Target, a DUF5648 domain-containing protein from Leucoagaricus sp. SymC.cos: MSNGVWNDHFYATSSPEIGAAGPGGFVEELPAGYVFLTQVPGTTPLYRCFFPAPANDHFHTANKAEFDEAVSNGCQPVEPVSGTIGFLYSRRVCGAIPLYRVYNPITMDHFYTSNKAERDTAVSSGGYKSEGIVGYVLRA

Starting design, an 88-residue minibinder: QHHIPKLESTREMIEYARKIVMSFIKKGATPEEVLKYMKELYEAHKDKMPEDSRENLKLVMEQVKKEPEKAFGYLNAFLVLMFIALNQ

The site combines target strand residues Tyr34, Phe36, Tyr89 and Leu138 with loops carrying Thr38, Pro41, Cys94 and Arg139. Binder helices 1 and 4 lie mainly against the strands, while helix 3 reaches Tyr89 and the loops at Pro41 and Cys94. All structures and changes in binding are predictions, not measurements. Each variant is made from, and compared with, the parent sequence, the best design so far.

## Variant 1

D52E lengthens an aspartate that hydrogen-bonds to the target's Cys94 backbone, and L81A trims a leucine resting on target Phe36 and Tyr89. The binder bearing both is predicted to greatly underperform the parent sequence. The pose shifts, with Glu52 meeting target Val93 and Ala81 meeting Cys94. Lost aromatic packing may contribute, although the mutations are not separated.

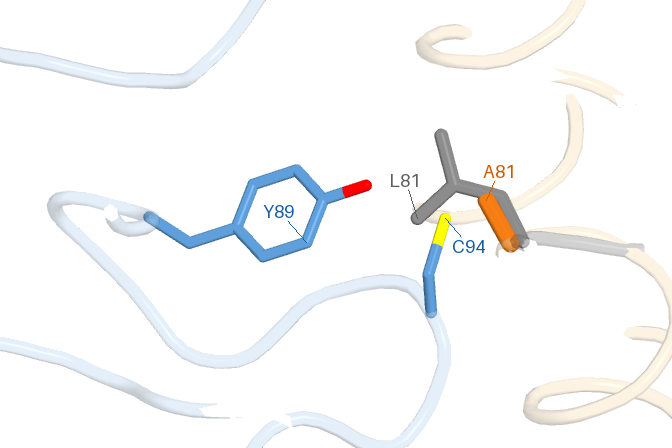
L81A near target Tyr89 and Cys94, with the old side chain gray, the new one orange and target residues blue. Dashes in these pictures mark polar contacts in a single prediction; some don't hold up in repeat predictions, and the text doesn't count them.

## Variant 2

I14L alters a contact with target Tyr34, E69F a loop residue without a steady partner, and L81E the leucine on target Phe36 and Tyr89. These substitutions sharply reduce predicted affinity. No reliable pose emerges, possibly because burying a charge against aromatic rings is costly.

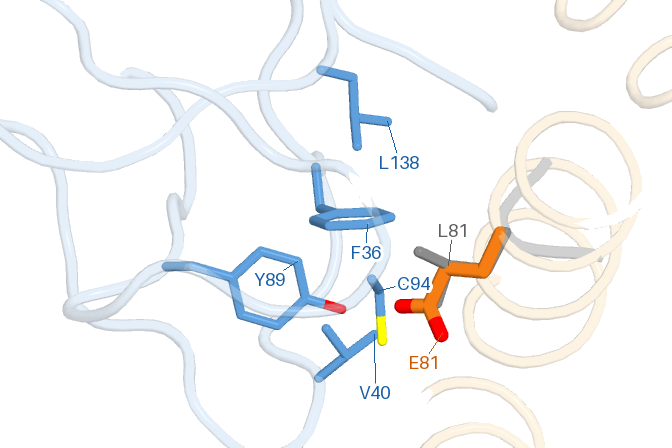
L81E overlaid on the parent pose near target Phe36, Tyr89 and Leu138.

## Variant 3

K6E changes a loop residue with no stable target contact, and V60I enlarges a valine that grazes target Val40 and Pro41. Once both are made, the modelled interaction is strengthened, and they are carried forward. In a shifted pose, Ile60 packs against target Val40 while Glu6 remains unengaged. Better hydrophobic filling is plausible, though a charge effect is not excluded.

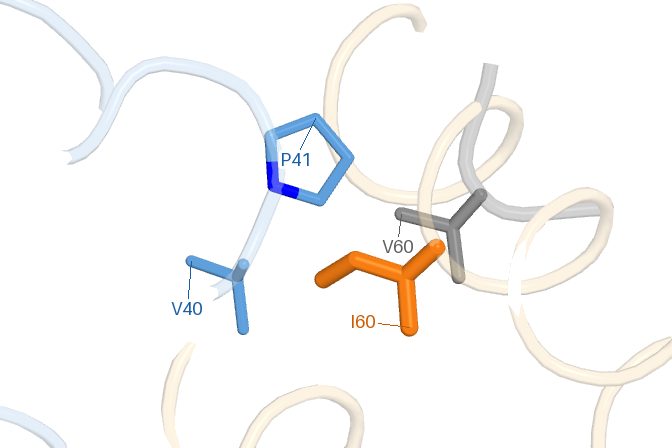
V60I beside target Val40 and Pro41.

## Variant 4

T10R replaces a threonine touching target Tyr34 and hydrogen-bonding to the Arg139 backbone. G73S acts near target Thr38, and L81W at the Phe36 and Tyr89 contact. The binder bearing all three falls far below the parent sequence in the prediction. Its pose is uncertain, so crowding by arginine or tryptophan is only conjecture.

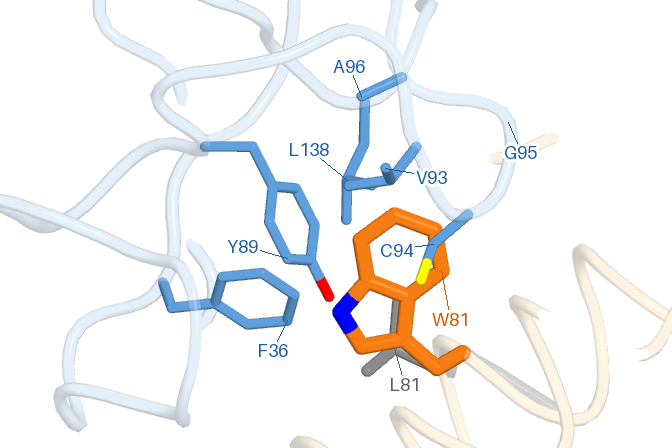
L81W overlaid on the parent pose near target Phe36, Tyr89 and Cys94.

## Variant 5

G73D adds a side chain where helix 4 only brushes target Thr38. The substitution enhances predicted affinity and joins the parent sequence. The pose adjusts so that Asp73 packs against target Thr38 and binder Ile60 reaches Pro41. Aspartate probably fills a gap beside a polar residue, and replacing glycine may also steady the helix.

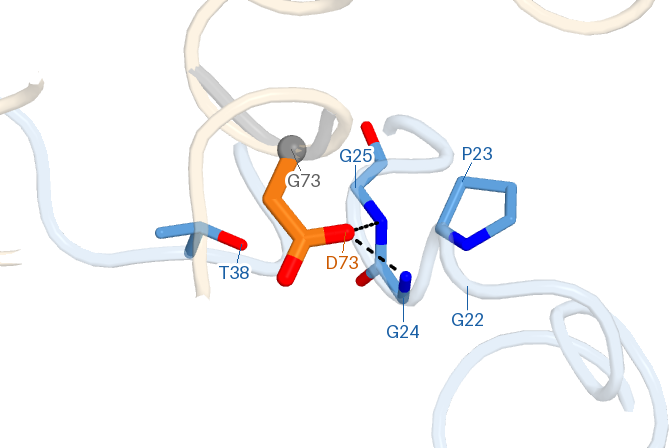
G73D beside target Pro23, Gly24 and Thr38.

## Variant 6

R18K changes a helix 1 residue lacking steady contacts, and Y74F removes the hydroxyl from a ring lying on target Thr38. Once both are made, the computed interaction is roughly preserved, and neither is kept. The binder shifts, Lys18 meets target Trp6, Phe74 loosens, and binder Asn56 loses its hydrogen bonds. Gains and losses may cancel.

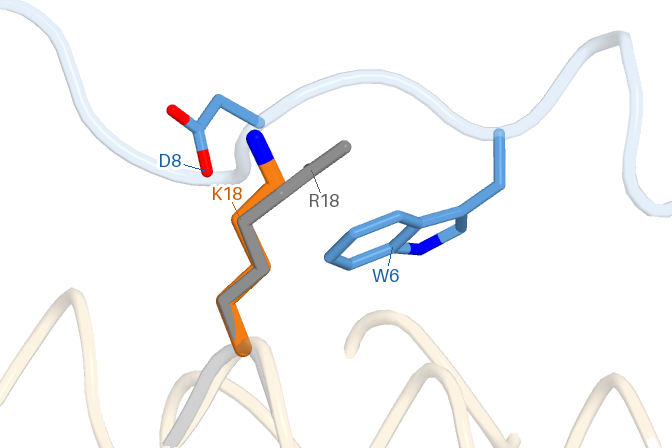
R18K near target Trp6 and Asp8.

## Variant 7

V21F enlarges an unengaged helix 1 residue, N56L removes an amide bonded to target Tyr89 and the Pro41 backbone, and I60M alters packing on target Val40 and Pro41. The resulting binder is predicted to fare far worse than the parent sequence. Phe21 reaches target Pro23 and Met60 keeps its partners, but Leu56 forms no hydrogen bonds. In the shifted pose, binder Gln63 and Leu81 also lose packing, so several losses may combine.

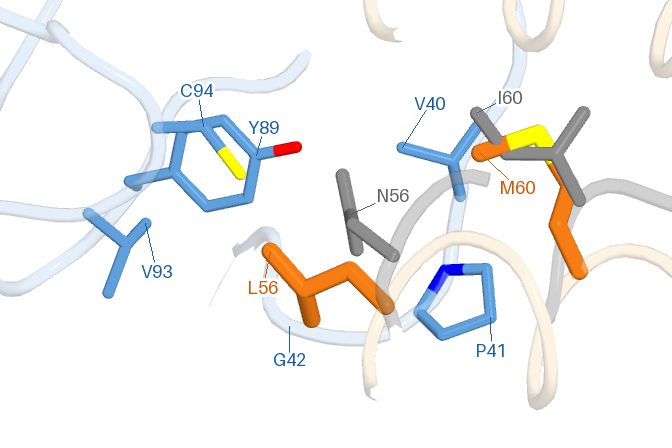
N56L and I60M near target Val40, Pro41 and Tyr89.

## Variant 8

F24Y and N76M change residues without steady partners, while N56E puts a carboxylate at the position bonded to target Tyr89 and Pro41. The substitutions enhance predicted affinity, and all are retained. Glu56 keeps the Tyr89 bond and packs against target Pro41, Tyr89 and Cys94. Met76 gains target Gly24 and Phe26, while Tyr24 stays unengaged. Broader coverage by helix 4 may help, but no mutation can be credited alone.

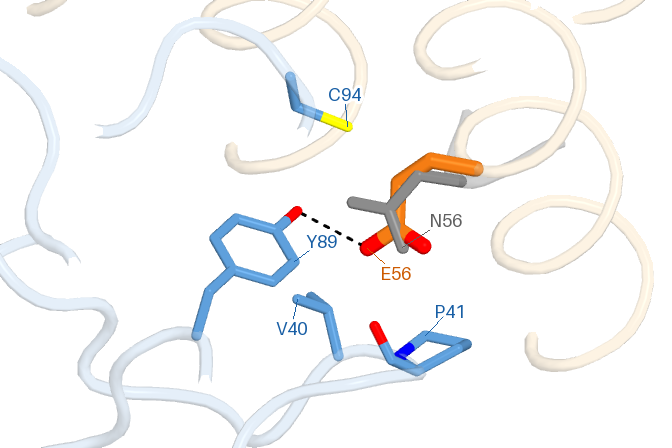
N56E among target Pro41, Tyr89 and Cys94.

## Variant 9

E56I replaces the glutamate bonded to target Tyr89. D73E lengthens an aspartate that now touches target Pro23, Gly24 and Thr38 and hydrogen-bonds to the Gly24 backbone. Once both are made, the predicted interaction is severely undermined. Ile56 retains only target Cys94, and Glu73 turns toward target His9 and Phe10 while keeping Thr38. Losing both hydrogen bonds and the surrounding packing is a likely cause.

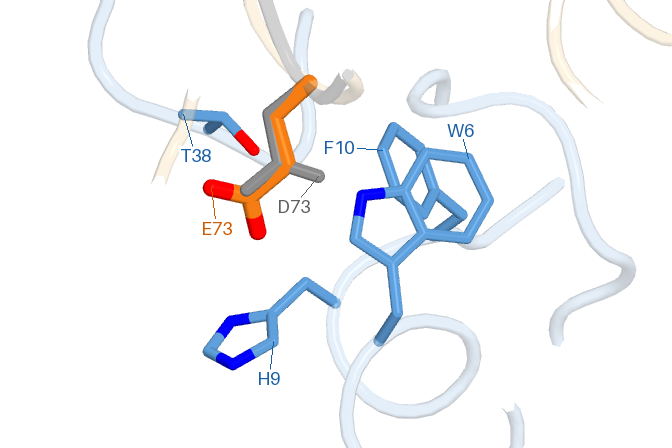
D73E near target His9, Phe10 and Thr38.

## Variant 10

I60K and F72W alter contacts with target Val40 and Pro23, respectively, and Q88D changes the terminal residue skimming target Cys94 and Gly95. The binder bearing them is predicted to trail the parent sequence by a wide margin. Lys60 hydrogen-bonds to target Pro41 and Tyr89, and Asp88 forms a salt bridge with target Arg139. However, Trp72 leaves Pro23, and binder Glu56 and Leu59 leave Pro41. The new polar contacts may not repay the lost packing and the cost of shedding water.

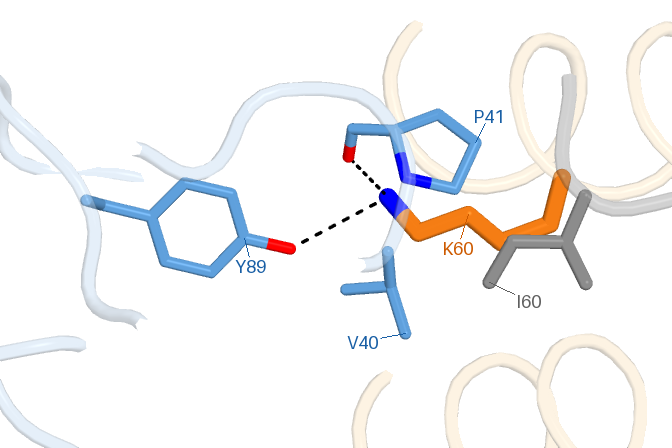
I60K beside target Val40, Pro41 and Tyr89.

## Variant 11

E56Y and M76Y place rings at the contact with target Tyr89 and the contact with Gly24 and Phe26, respectively. The substitutions greatly reduce computed affinity. Tyr56 hydrogen-bonds to target Tyr89 and Pro41, but Tyr76 moves to target Phe10, and binder Ile60 and Tyr74 lose their original partners. The bulkier rings may disturb neighboring packing.

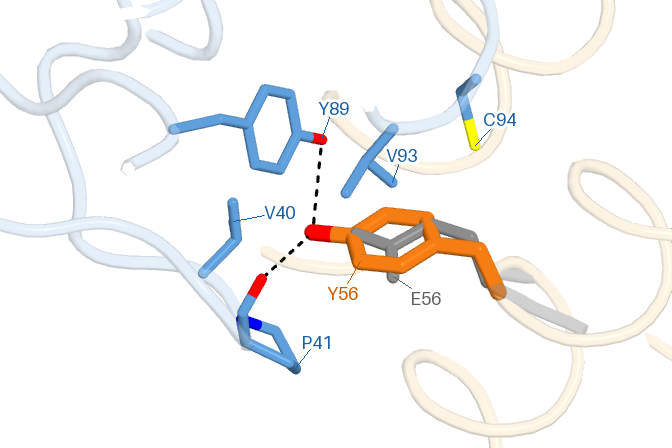
E56Y among target Pro41, Tyr89, Val93 and Cys94.

## Variant 12

L59I reshapes a side chain on target Pro41, and V80L extends one on target Phe26. Once both are made, the modelled interaction weakens. Ile59 keeps its partner, while Leu80 trades Phe26 for target Phe10 and Leu138. Binder Glu56 and Tyr74 also lose packing, suggesting that shape matters even among hydrophobic residues.

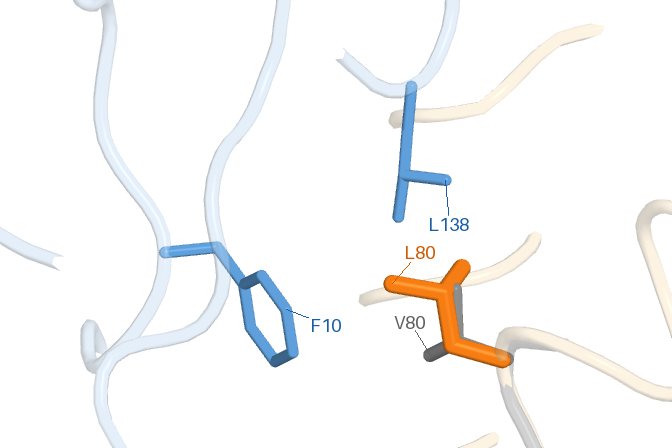
V80L near target Phe10 and Leu138.

## Variant 13

D73N neutralizes the aspartate bonded to target Gly24, A77G removes a methyl on target Phe36, and V80F enlarges the valine on target Phe26. This binder is expected to underperform the parent sequence. In a shifted pose, Asn73 keeps only target Thr38, Gly77 scarcely reaches Phe36, and Phe80 meets target Tyr34 and Leu138, which binder Ile84 leaves. Helix 4 probably seats less well.

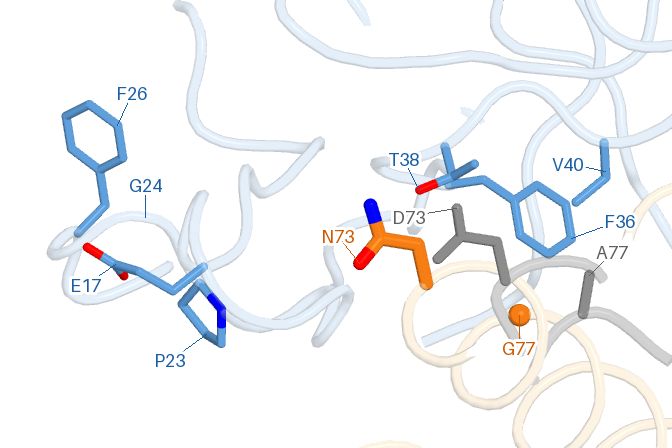
D73N and A77G near target Gly24, Phe36 and Thr38.

## Variant 14

T10W replaces the threonine contacting target Tyr34 and the Arg139 backbone. The substitution reduces predicted affinity. Trp10 hydrogen-bonds to Tyr34 and spreads over target Leu138, Arg139 and Ala140, but the backbone bond disappears and the pose moves. Threonine's compact polar fit appears more useful than added surface.

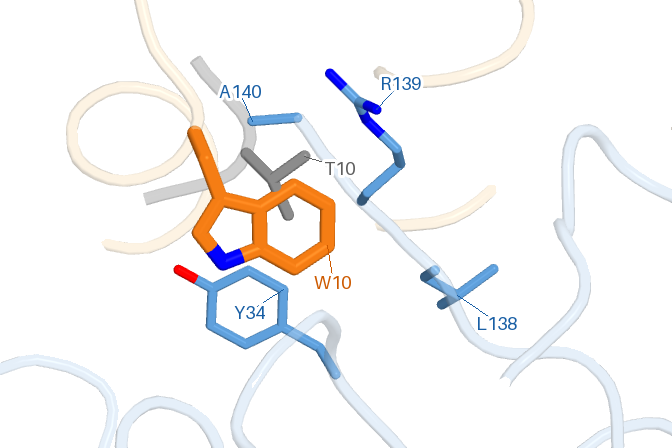
T10W among target Tyr34, Leu138, Arg139 and Ala140.

## Variant 15

I14V shortens a side chain spanning target Phe26 and Tyr34, and D52E lengthens the one bonded to target Cys94. Once both are made, the predicted interaction is undermined. The pose shifts and Val14 loses Phe26, whereas Glu52 keeps its bond and adds target Val93. Either reduced packing or the longer acid could be responsible.

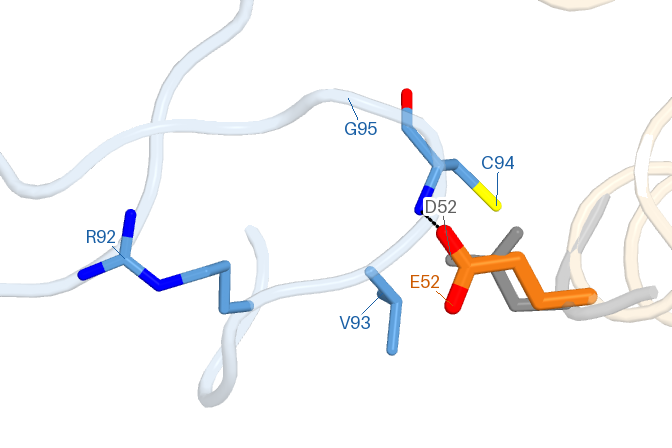
D52E beside target Val93 and Cys94.

## Variant 16

F72N removes a ring from target Pro23, and L81I changes the branching against target Phe36. The binder bearing both is predicted to perform like the parent sequence, which stays unchanged. Asn72 has no lasting contact, while Ile81 holds Phe36 and adds target Cys94. The ring may be dispensable, or its loss may be offset.

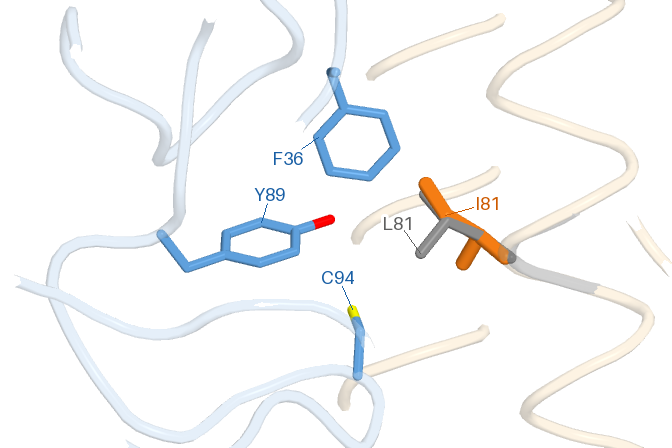
L81I near target Phe36, Tyr89 and Cys94.

## Variant 17

E56L replaces the glutamate bonded to target Tyr89, Y74N the ring on target Thr38, and Q88S the glutamine grazing target Cys94 and Gly95. The substitutions strongly reduce predicted affinity. Leu56 loses the hydrogen bond and target Pro41, Asn74 and Ser88 make only glancing contacts, and binder Asp73 leaves Thr38. Losses around Tyr89 and Thr38 plausibly outweigh packing gained elsewhere.

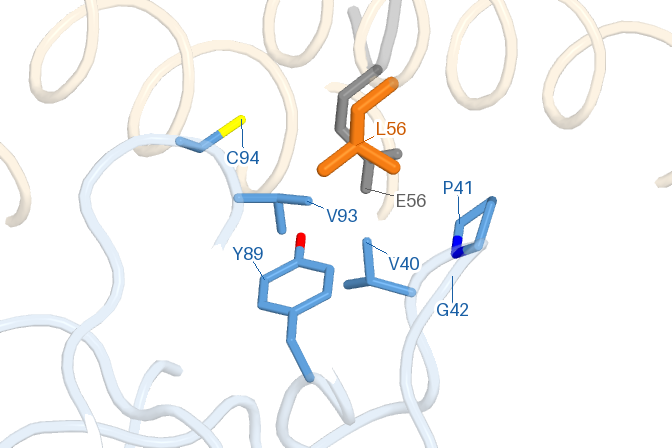
E56L near target Pro41, Tyr89 and Cys94.

## Final design and target preferences

The best design is variant 8, carrying K6E, F24Y, N56E, V60I, G73D and N76M. It is predicted to bind far better than the starting design, through a confidently modelled interface.

Final sequence: QHHIPELESTREMIEYARKIVMSYIKKGATPEEVLKYMKELYEAHKDKMPEDSREELKLIMEQVKKEPEKAFDYLMAFLVLMFIALNQ

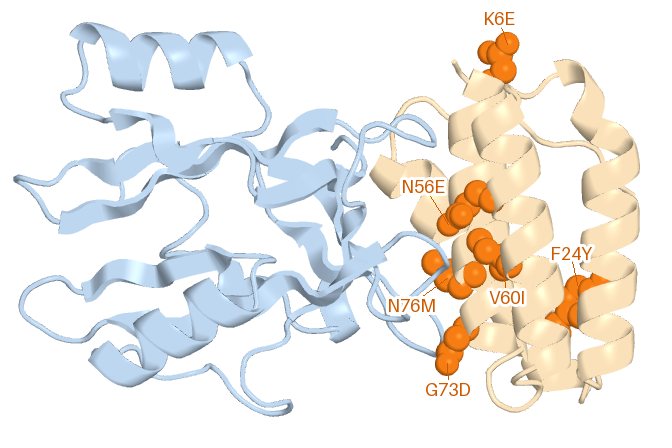
The final complex, with the target pale blue, the binder pale orange and mutated side chains as orange spheres.

The predictions favor closely fitted aliphatic side chains over the target's strands: binder Ile14 on Phe26 and Tyr34, Met76 and Val80 on Phe26, Ala77 and Leu81 on Phe36, and Ile84 on Leu138. Isoleucine also appears tolerated at position 81. Binder Leu59, Ile60, Gln63 and Tyr74 cover the target loop from Thr38 to Pro41.

Around this patch, they favor polar side chains of suitable reach. Binder Thr10, Asp52 and Asp73 bond to the target backbone at Arg139, Cys94 and Gly24, respectively, and binder Glu56 bonds to Tyr89. Only the preferences for aspartate over glycine at 73 and threonine over tryptophan at 10 rest on single mutations.

The combined variants suggest, less firmly, avoiding alanine, glutamate or tryptophan at binder position 81, aliphatic or aromatic residues at 56, lysine at 60, and larger side chains at 80. Extra contacts, even hydrogen bonds and salt bridges, tend not to improve predicted binding when they disrupt this fit.